# Shaping a minibinder for a BON domain-containing protein

An arginine projects from a strand at the centre of this site on a BON domain-containing protein from Actinomycetes, offering a charged tip and a long stem to rest against. A tyrosine lies to one side and an aspartate-rich loop to the other. The binder has 70 residues in two helices.

Target sequence: MHPTSDVTRRTVLAAGVGALGLALTGCFSGRSDVETVQRALQAAVEDLPEYVAGKVQYQDGFSQGTSISGNISVATTTRAETERALERIHEALIRSYLPQTNVRLASVRMRAYPPDQANEVVTSADIVGPEDRVSVDTDDLIEQFDIN

Starting binder: MLIILIIIYNILDYQMNRLHRIFRRYREYKRRHGSASRRLRRYIRRLYRLYRFLERLQIRTEFRIRRLLQ

Structure prediction before any mutation:
Amino acid sequence: MHPTSDVTRRTVLAAGVGALGLALTGCFSGRSDVETVQRALQAAVEDLPEYVAGKVQYQDGFSQGTSISGNISVATTTRAETERALERIHEALIRSYLPQTNVRLASVRMRAYPPDQANEVVTSADIVGPEDRVSVDTDDLIEQFDIN
Amino acid sequence: MLIILIIIYNILDYQMNRLHRIFRRYREYKRRHGSASRRLRRYIRRLYRLYRFLERLQIRTEFRIRRLLQ
């Protein structure tokens, strides 16, 4: 069974674009419940004082792998402030992700930007420096925030 | 136009996930062997530059999609 989420333009209006190309089922053994995890991640990010708008996207599939992504508008004015906001987003994500059922190592591709949208976007890769300059994942965030 | 952009976004996402799996294997290799050769490190750096290029394209695609939905 595959959800028919791919053409409801108004439903994806808030930037849920990445979910369109990925189908999932909640009955597959050993995989997380994508909707449940996504809601937890979204709630954690929305609780941040800097949060203005945007959706957290979460995928957990065989061919596409496991990823956390999204473009989040934050109430900041300088790049340094936006970088700190993204760091707080990373902490909220990892602390809400790890307790979820059947979660696994996930790539992390978050983007934060001030509300005027004319400013530069700050990405996970801009602020998290894993050894050897490779892509960011949840292991990097676990290490960064000293989570056991 | 919108459908094409969504397809592009997802293709970029798929390619970035493939690169991430390569980076994960590289990390596991380093952990097992203690280090990586100069040649392997150079190769991974080239792949990382590609990853960052794809990331910039995906960001631009996302904002174009948002503008069309507004």

Nothing here is measured in a laboratory: structures and binding effects alike are computed. Substitutions are always in the binder, and the partners they touch belong to the target. Each mutant is built on and compared with the reference, the best design so far, which changes only where stated.

## The central strands and acidic loop

Where does Met16→Tyr/Lys30→Asn land relative to the reference? Met16 rests on the target's central Arg109, and Lys30 forms a salt bridge with Asp132.

Prediction: Below it. Tyr16 still meets Arg109, but the binder shifts and the salt bridges from its positions 13 and 30 disappear, which may explain the decline.

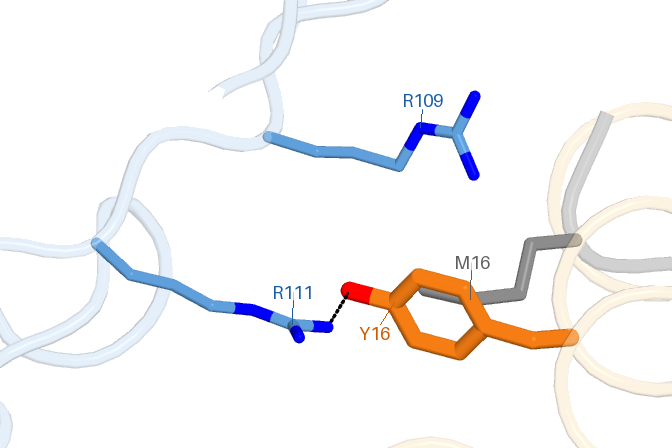
Met16→Tyr near target Arg109 and Arg111, with the old side chain gray, the new orange and the target's residues blue. The close-ups each come from a single predicted structure, whose polar contacts are dashed; the text follows the consensus of the predictions, so the two can differ.

What's the verdict on His20→Phe/Glu55→Tyr? His20 touches target Ser107 and hydrogen-bonds to Ser135, while Glu55 lies against Thr123.

Prediction: Unfavourable, with far weaker binding. Tyr55 reaches target Arg109, Met110 and Arg111, but Phe20 cannot keep the serine bond and the binder moves. Either ring could be responsible.

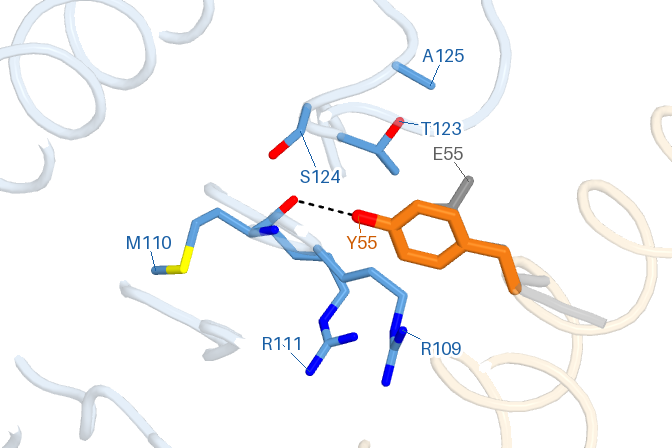
Glu55→Tyr beside target Arg109, Met110, Arg111 and Thr123.

In what direction, if any, would Tyr48→Arg/Gln58→Asn move binding? Tyr48 leans on target Arg133 and Val134, and Gln58 hydrogen-bonds to Arg111.

Prediction: Sharply downward. Arg48 gains a salt bridge to target Asp132 and Asn58 keeps the Arg111 bond, so the local contacts do not explain the drop.

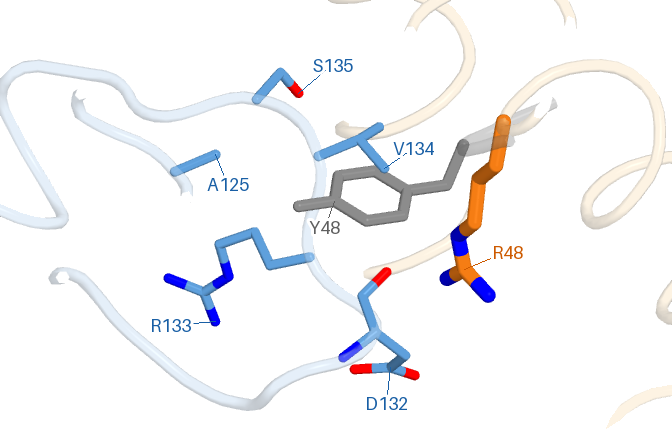
Tyr48→Arg beside target Asp132, Arg133 and Val134.

Where does Glu55→Tyr land on its own, replacing the glutamate against target Thr123?

Prediction: Far below the reference. No reliable binding arrangement emerges. This substitution suffices to do harm, perhaps because a bulky, neutral ring suits the space near target Arg111 less than an acid does.

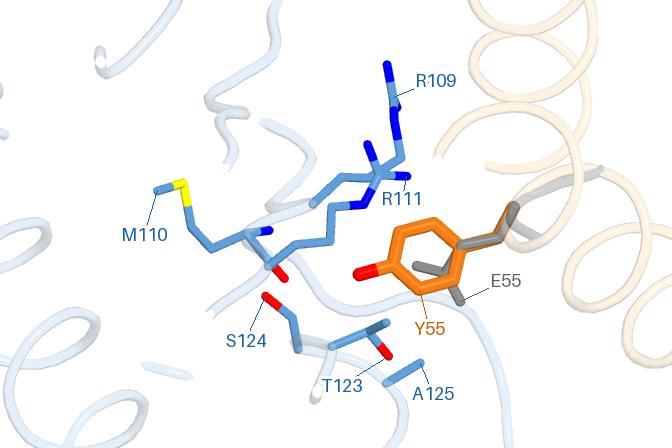
Glu55→Tyr laid onto the reference pose, near target Arg111 and Thr123.

What's the verdict on Asp13→Gln, which replaces a salt-bridge partner of target Arg109?

Prediction: Neutral, with binding about unchanged. Gln13 only grazes Arg109 and its neighbours. New contacts, including a hydrogen bond from binder Asn17 to target Gln59, may compensate.

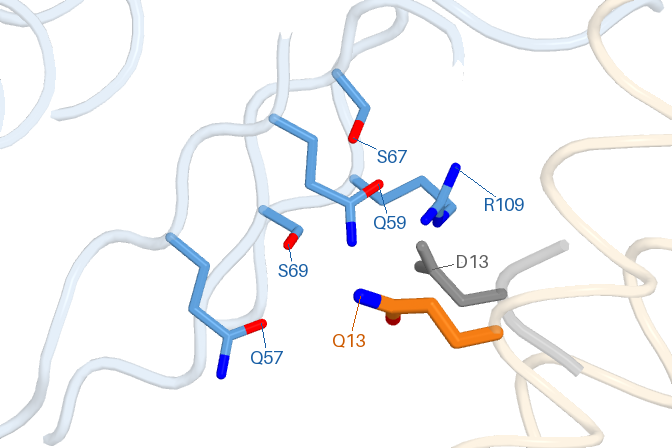
Asp13→Gln near target Gln57, Gln59, Ser69 and Arg109.

Which way, if any, would Met16→Leu/Phe23→Ile move binding? Met16 lies along target Arg109, and Phe23 covers Val134 and Ser135.

Prediction: Steeply downward. Leu16 hardly reaches Arg109, Ile23 keeps only Ser135, and the binder shifts. Reach and shape may matter here, since both replacements remain hydrophobic.

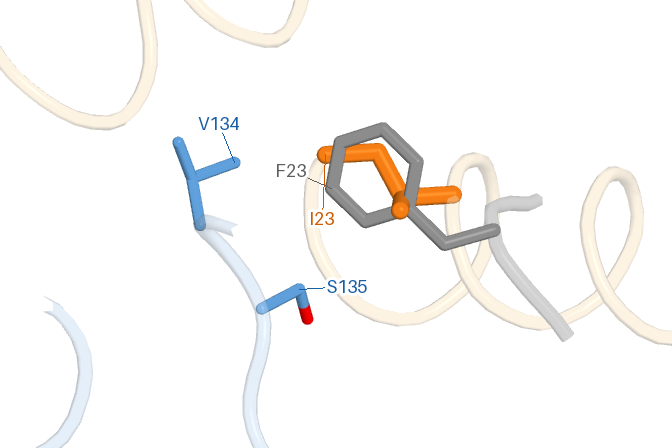
Phe23→Ile beside target Val134 and Ser135.

## Along the second helix and its neighbours

Where does Arg66→Glu/Leu69→Tyr land? Arg66 brushes target Asn71 and Tyr113, while Leu69 meets target Leu13.

Prediction: On par with the reference. Glu66 skims Tyr113 and Tyr69 finds no lasting partner, suggesting that this helix end contributes little here.

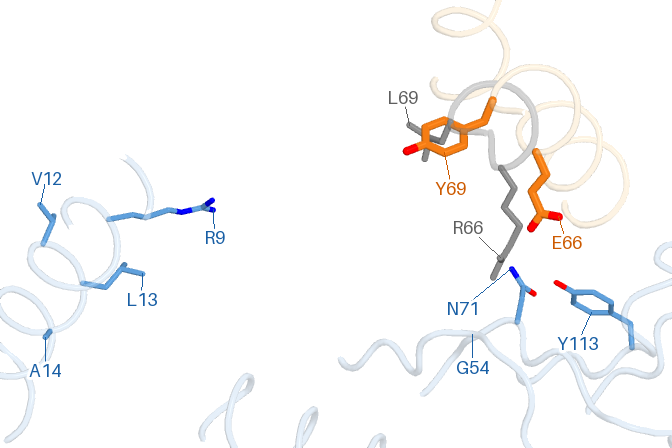
Arg66→Glu/Leu69→Tyr near target Leu13, Asn71 and Tyr113.

What's the verdict on Asn17→Ser/Glu55→Phe? Asn17 hydrogen-bonds to target Arg109 and the Gln64 backbone, and Glu55 touches Thr123.

Prediction: Strongly unfavourable. The binder cannot be placed with confidence. This echoes tyrosine at position 55, although the shorter serine may also contribute.

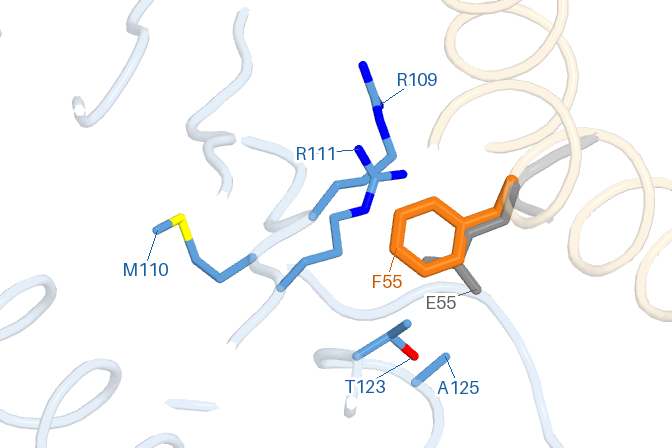
Glu55→Phe laid onto the reference pose, near target Arg111 and Thr123.

In what direction, if any, would Tyr26→His/Glu55→Pro move binding? Tyr26 sits against target Asp132 and Val134, and Glu55 against Thr123.

Prediction: Far downward, with no dependable pose. Proline lacks the backbone hydrogen a helix needs and may distort this one, though its effect is not isolated.

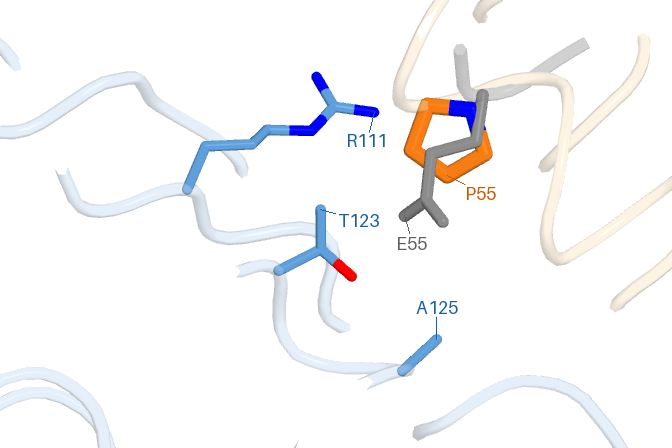
Glu55→Pro laid onto the reference pose, near target Arg111, Thr123 and Ala125.

Where does Met16→Lys/Tyr48→Arg land? Met16 contacts target Arg109, and Tyr48 contacts Arg133 and Val134.

Prediction: Far below the reference, and its placement is uncertain. Lys16 might repel Arg109, but the two substitutions cannot be judged separately.

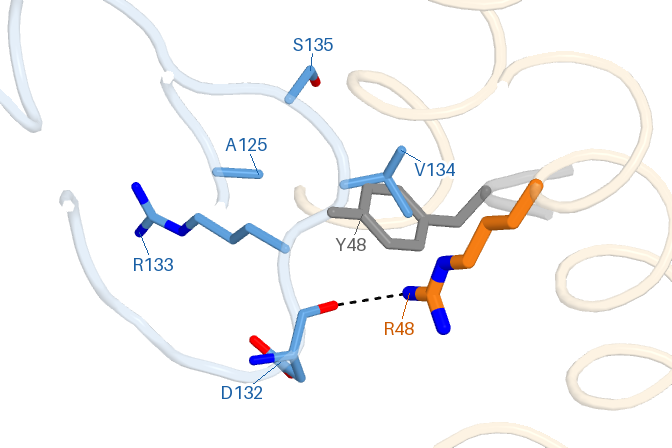
Tyr48→Arg with target Asp132, Arg133 and Val134.

## Around the acidic loop

What's the verdict on Tyr51→Gln, which removes a ring resting on target Ser135?

Prediction: Unfavourable, with much weaker binding. Gln51 makes no stable contact, and the binder shifts, losing other loop contacts. The ring probably helps seat it.

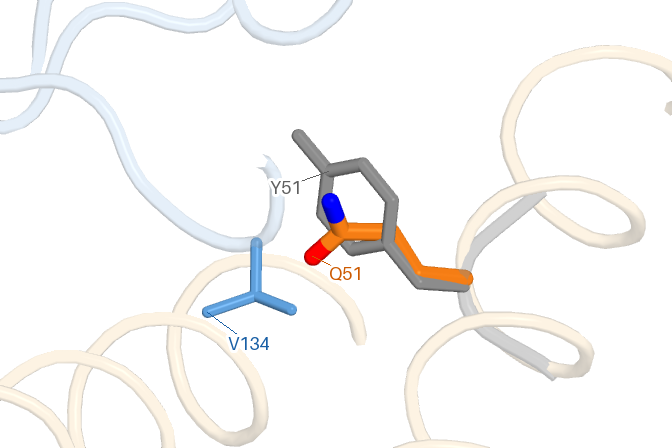
Tyr51→Gln near target Val134, with the old binder laid onto the new pose.

Which way, if any, would Arg24→Asn/Arg52→Trp move binding? Arg24 touches target Leu105, while Arg52 touches Ala125 and pairs with Asp126.

Prediction: Sharply downward. No convincing complex forms. Removing positive charges from beside an acidic surface is a plausible cause.

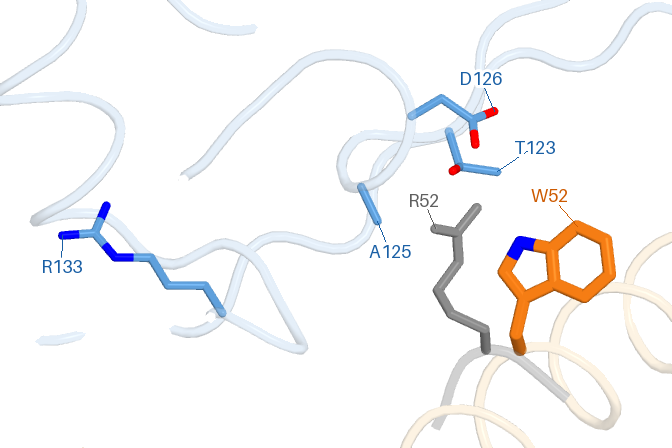
Arg52→Trp near target Ala125, Asp126 and Arg133.

Where does Arg27→Val land? Arg27 lies on target Val134, hydrogen-bonds to the Ser135 backbone and forms salt bridges with Asp137 and Asp140.

Prediction: Far below the reference. Val27 merely brushes target Asp132, and the pose changes. Valine apparently lacks the length and charge to engage these acids.

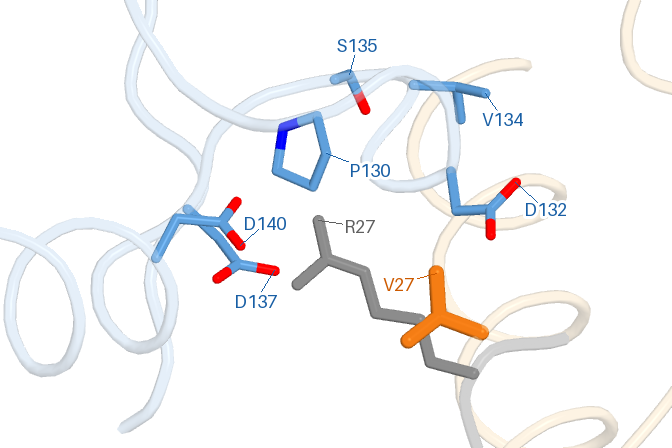
Arg27→Val near target Asp132, Ser135, Asp137 and Asp140.

What's the verdict on Tyr48→Lys, replacing the ring against target Arg133 and Val134?

Prediction: Favourable. Binding improves, and this mutant becomes the reference. Lys48 keeps Val134 and engages target Asp132 through a salt bridge and a hydrogen bond to its backbone, while binder His20 gains a bond to Asp137. Charge pairing may help, but Arg48 makes similar contacts in a mutant that fares far worse. Both arginine mutants carry a second substitution, so the difference could lie there or in side-chain shape.

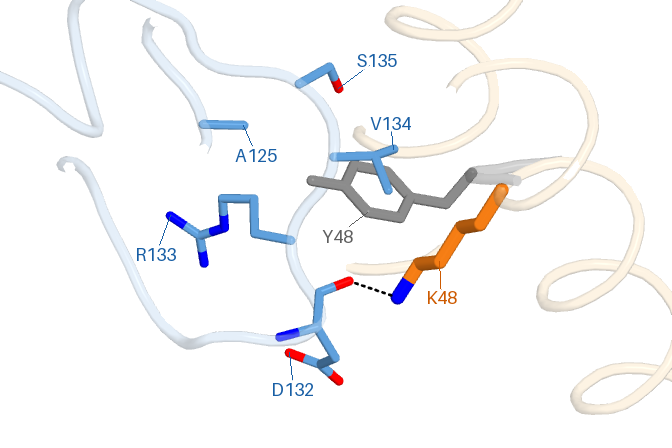
Tyr48→Lys beside target Asp132, Arg133 and Val134.

## The patch around target Tyr113

In what direction, if any, would Glu62→Tyr/Phe63→Val move binding? Glu62 touches target Asn71, and Phe63 covers Tyr113, Ala118 and Val121.

Prediction: Upward, so both join Lys48 in the reference. Tyr62 keeps Asn71 and both presses against and hydrogen-bonds to Tyr113, while Val63 retains only Ala118. Binder Arg66 also bonds to the target's Pro115 backbone. A ring may be better placed at 62 than at 63, though neither substitution is tested alone.

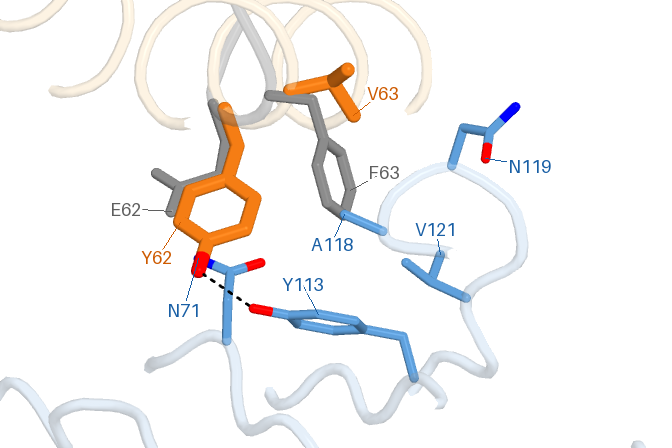
Glu62→Tyr/Phe63→Val near target Asn71, Tyr113, Ala118 and Val121.

## Polar contacts across the site

Where does Arg24→Glu land? Arg24 now touches target Leu105 and forms salt bridges with Asp137 and Asp139.

Prediction: Below the reference. Glu24 keeps Leu105 but brings negative charge close to Asp137, which also loses its bond to binder His20. Repulsion probably replaces attraction.

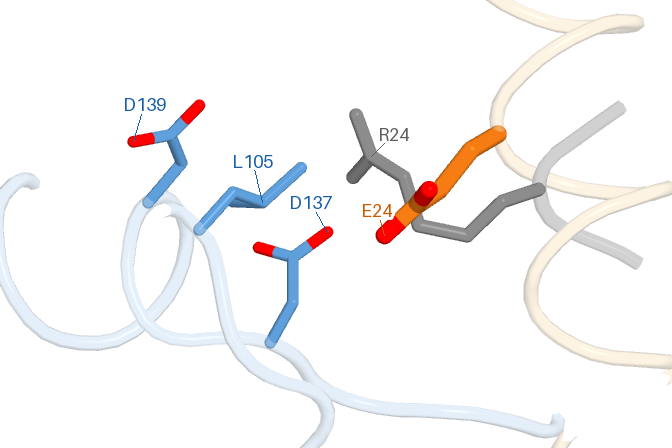
Arg24→Glu beside target Leu105, Asp137 and Asp139.

What's the verdict on Asn17→Thr? Asn17 now hydrogen-bonds to target Ser107 and Arg109.

Prediction: Neutral, with similar binding. Thr17 gives up Ser107 but still bonds to Arg109, so a small hydroxyl side chain seems able to do much of the same work.

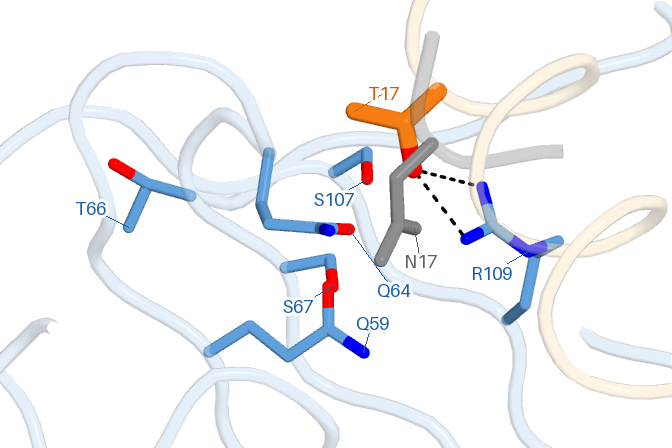
Asn17→Thr near target Gln64, Ser107 and Arg109.

Which way, if any, would Arg66→Lys move binding? Arg66 lies against target Tyr113, hydrogen-bonding to it and to the Pro115 backbone.

Prediction: Neither way; it stays about level. Lys66 loses those bonds but rests on target Tyr113 and Ala118, again suggesting a tolerant position.

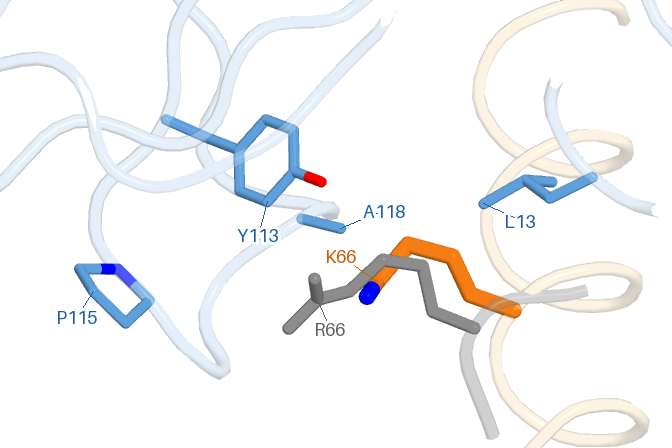
Arg66→Lys near target Tyr113, Pro115 and Ala118.

Where does Arg27→Lys/Tyr51→Phe land? Arg27 pairs with target Asp140, close to the like-charged Arg133. Tyr51 covers Val134 and Ser135 and hydrogen-bonds to Arg109.

Prediction: Far below the reference. Lys27 holds no steady partner, and Phe51 keeps only Val134. Although both changes look conservative, arginine's broad tip, tyrosine's hydroxyl or both appear important.

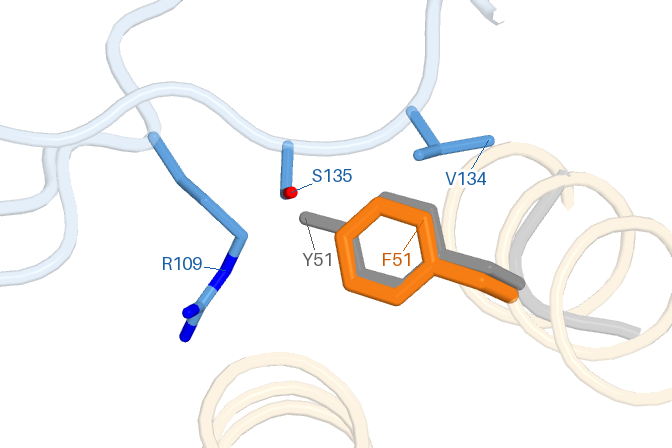
Tyr51→Phe beside target Arg109, Val134 and Ser135.

## The whole interface

The best design carries Tyr48→Lys/Glu62→Tyr/Phe63→Val. It is predicted to bind far better than the starting binder, with a confidently modelled interface.

Final binder: MLIILIIIYNILDYQMNRLHRIFRRYREYKRRHGSASRRLRRYIRRLKRLYRFLERLQIRTYVRIRRLLQ

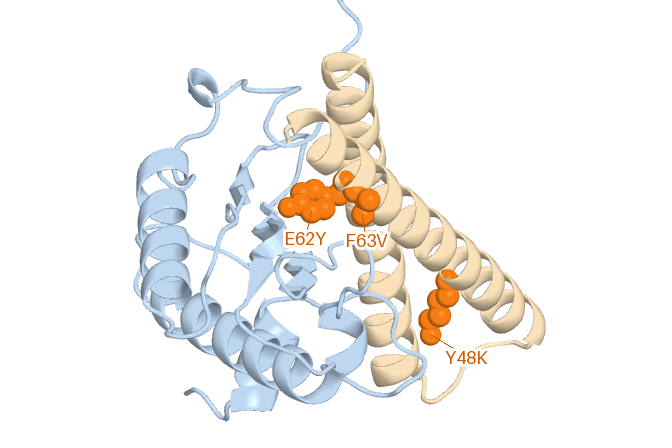
The final complex, with the target pale blue, the binder pale orange and side chains that differ from the start as orange spheres.

At the target's acidic loop and adjoining helix, the predictions favour long, positive binder side chains: Lys48 for Asp132, Arg24 for Asp137 and Asp139, and Arg27 for Asp140. Binder His20 adds hydrogen bonds there, and Phe23 covers Val134.

Across the strands, they favour keeping binder Met16 and Tyr51 against target Arg109, and Glu55 and Gln58 against Arg111. At target Tyr113, they favour a hydrogen-bonding ring at binder position 62 together with a small hydrophobic residue at 63. Binder positions 13, 17, 66 and 69 accept some variation.

In the binder, the predictions argue against an acid at 24, a short hydrophobic residue at 27, glutamine at 51 and tyrosine at 55. Paired substitutions also caution, less directly, against replacing Met16 or Arg52 and against phenylalanine or proline at 55.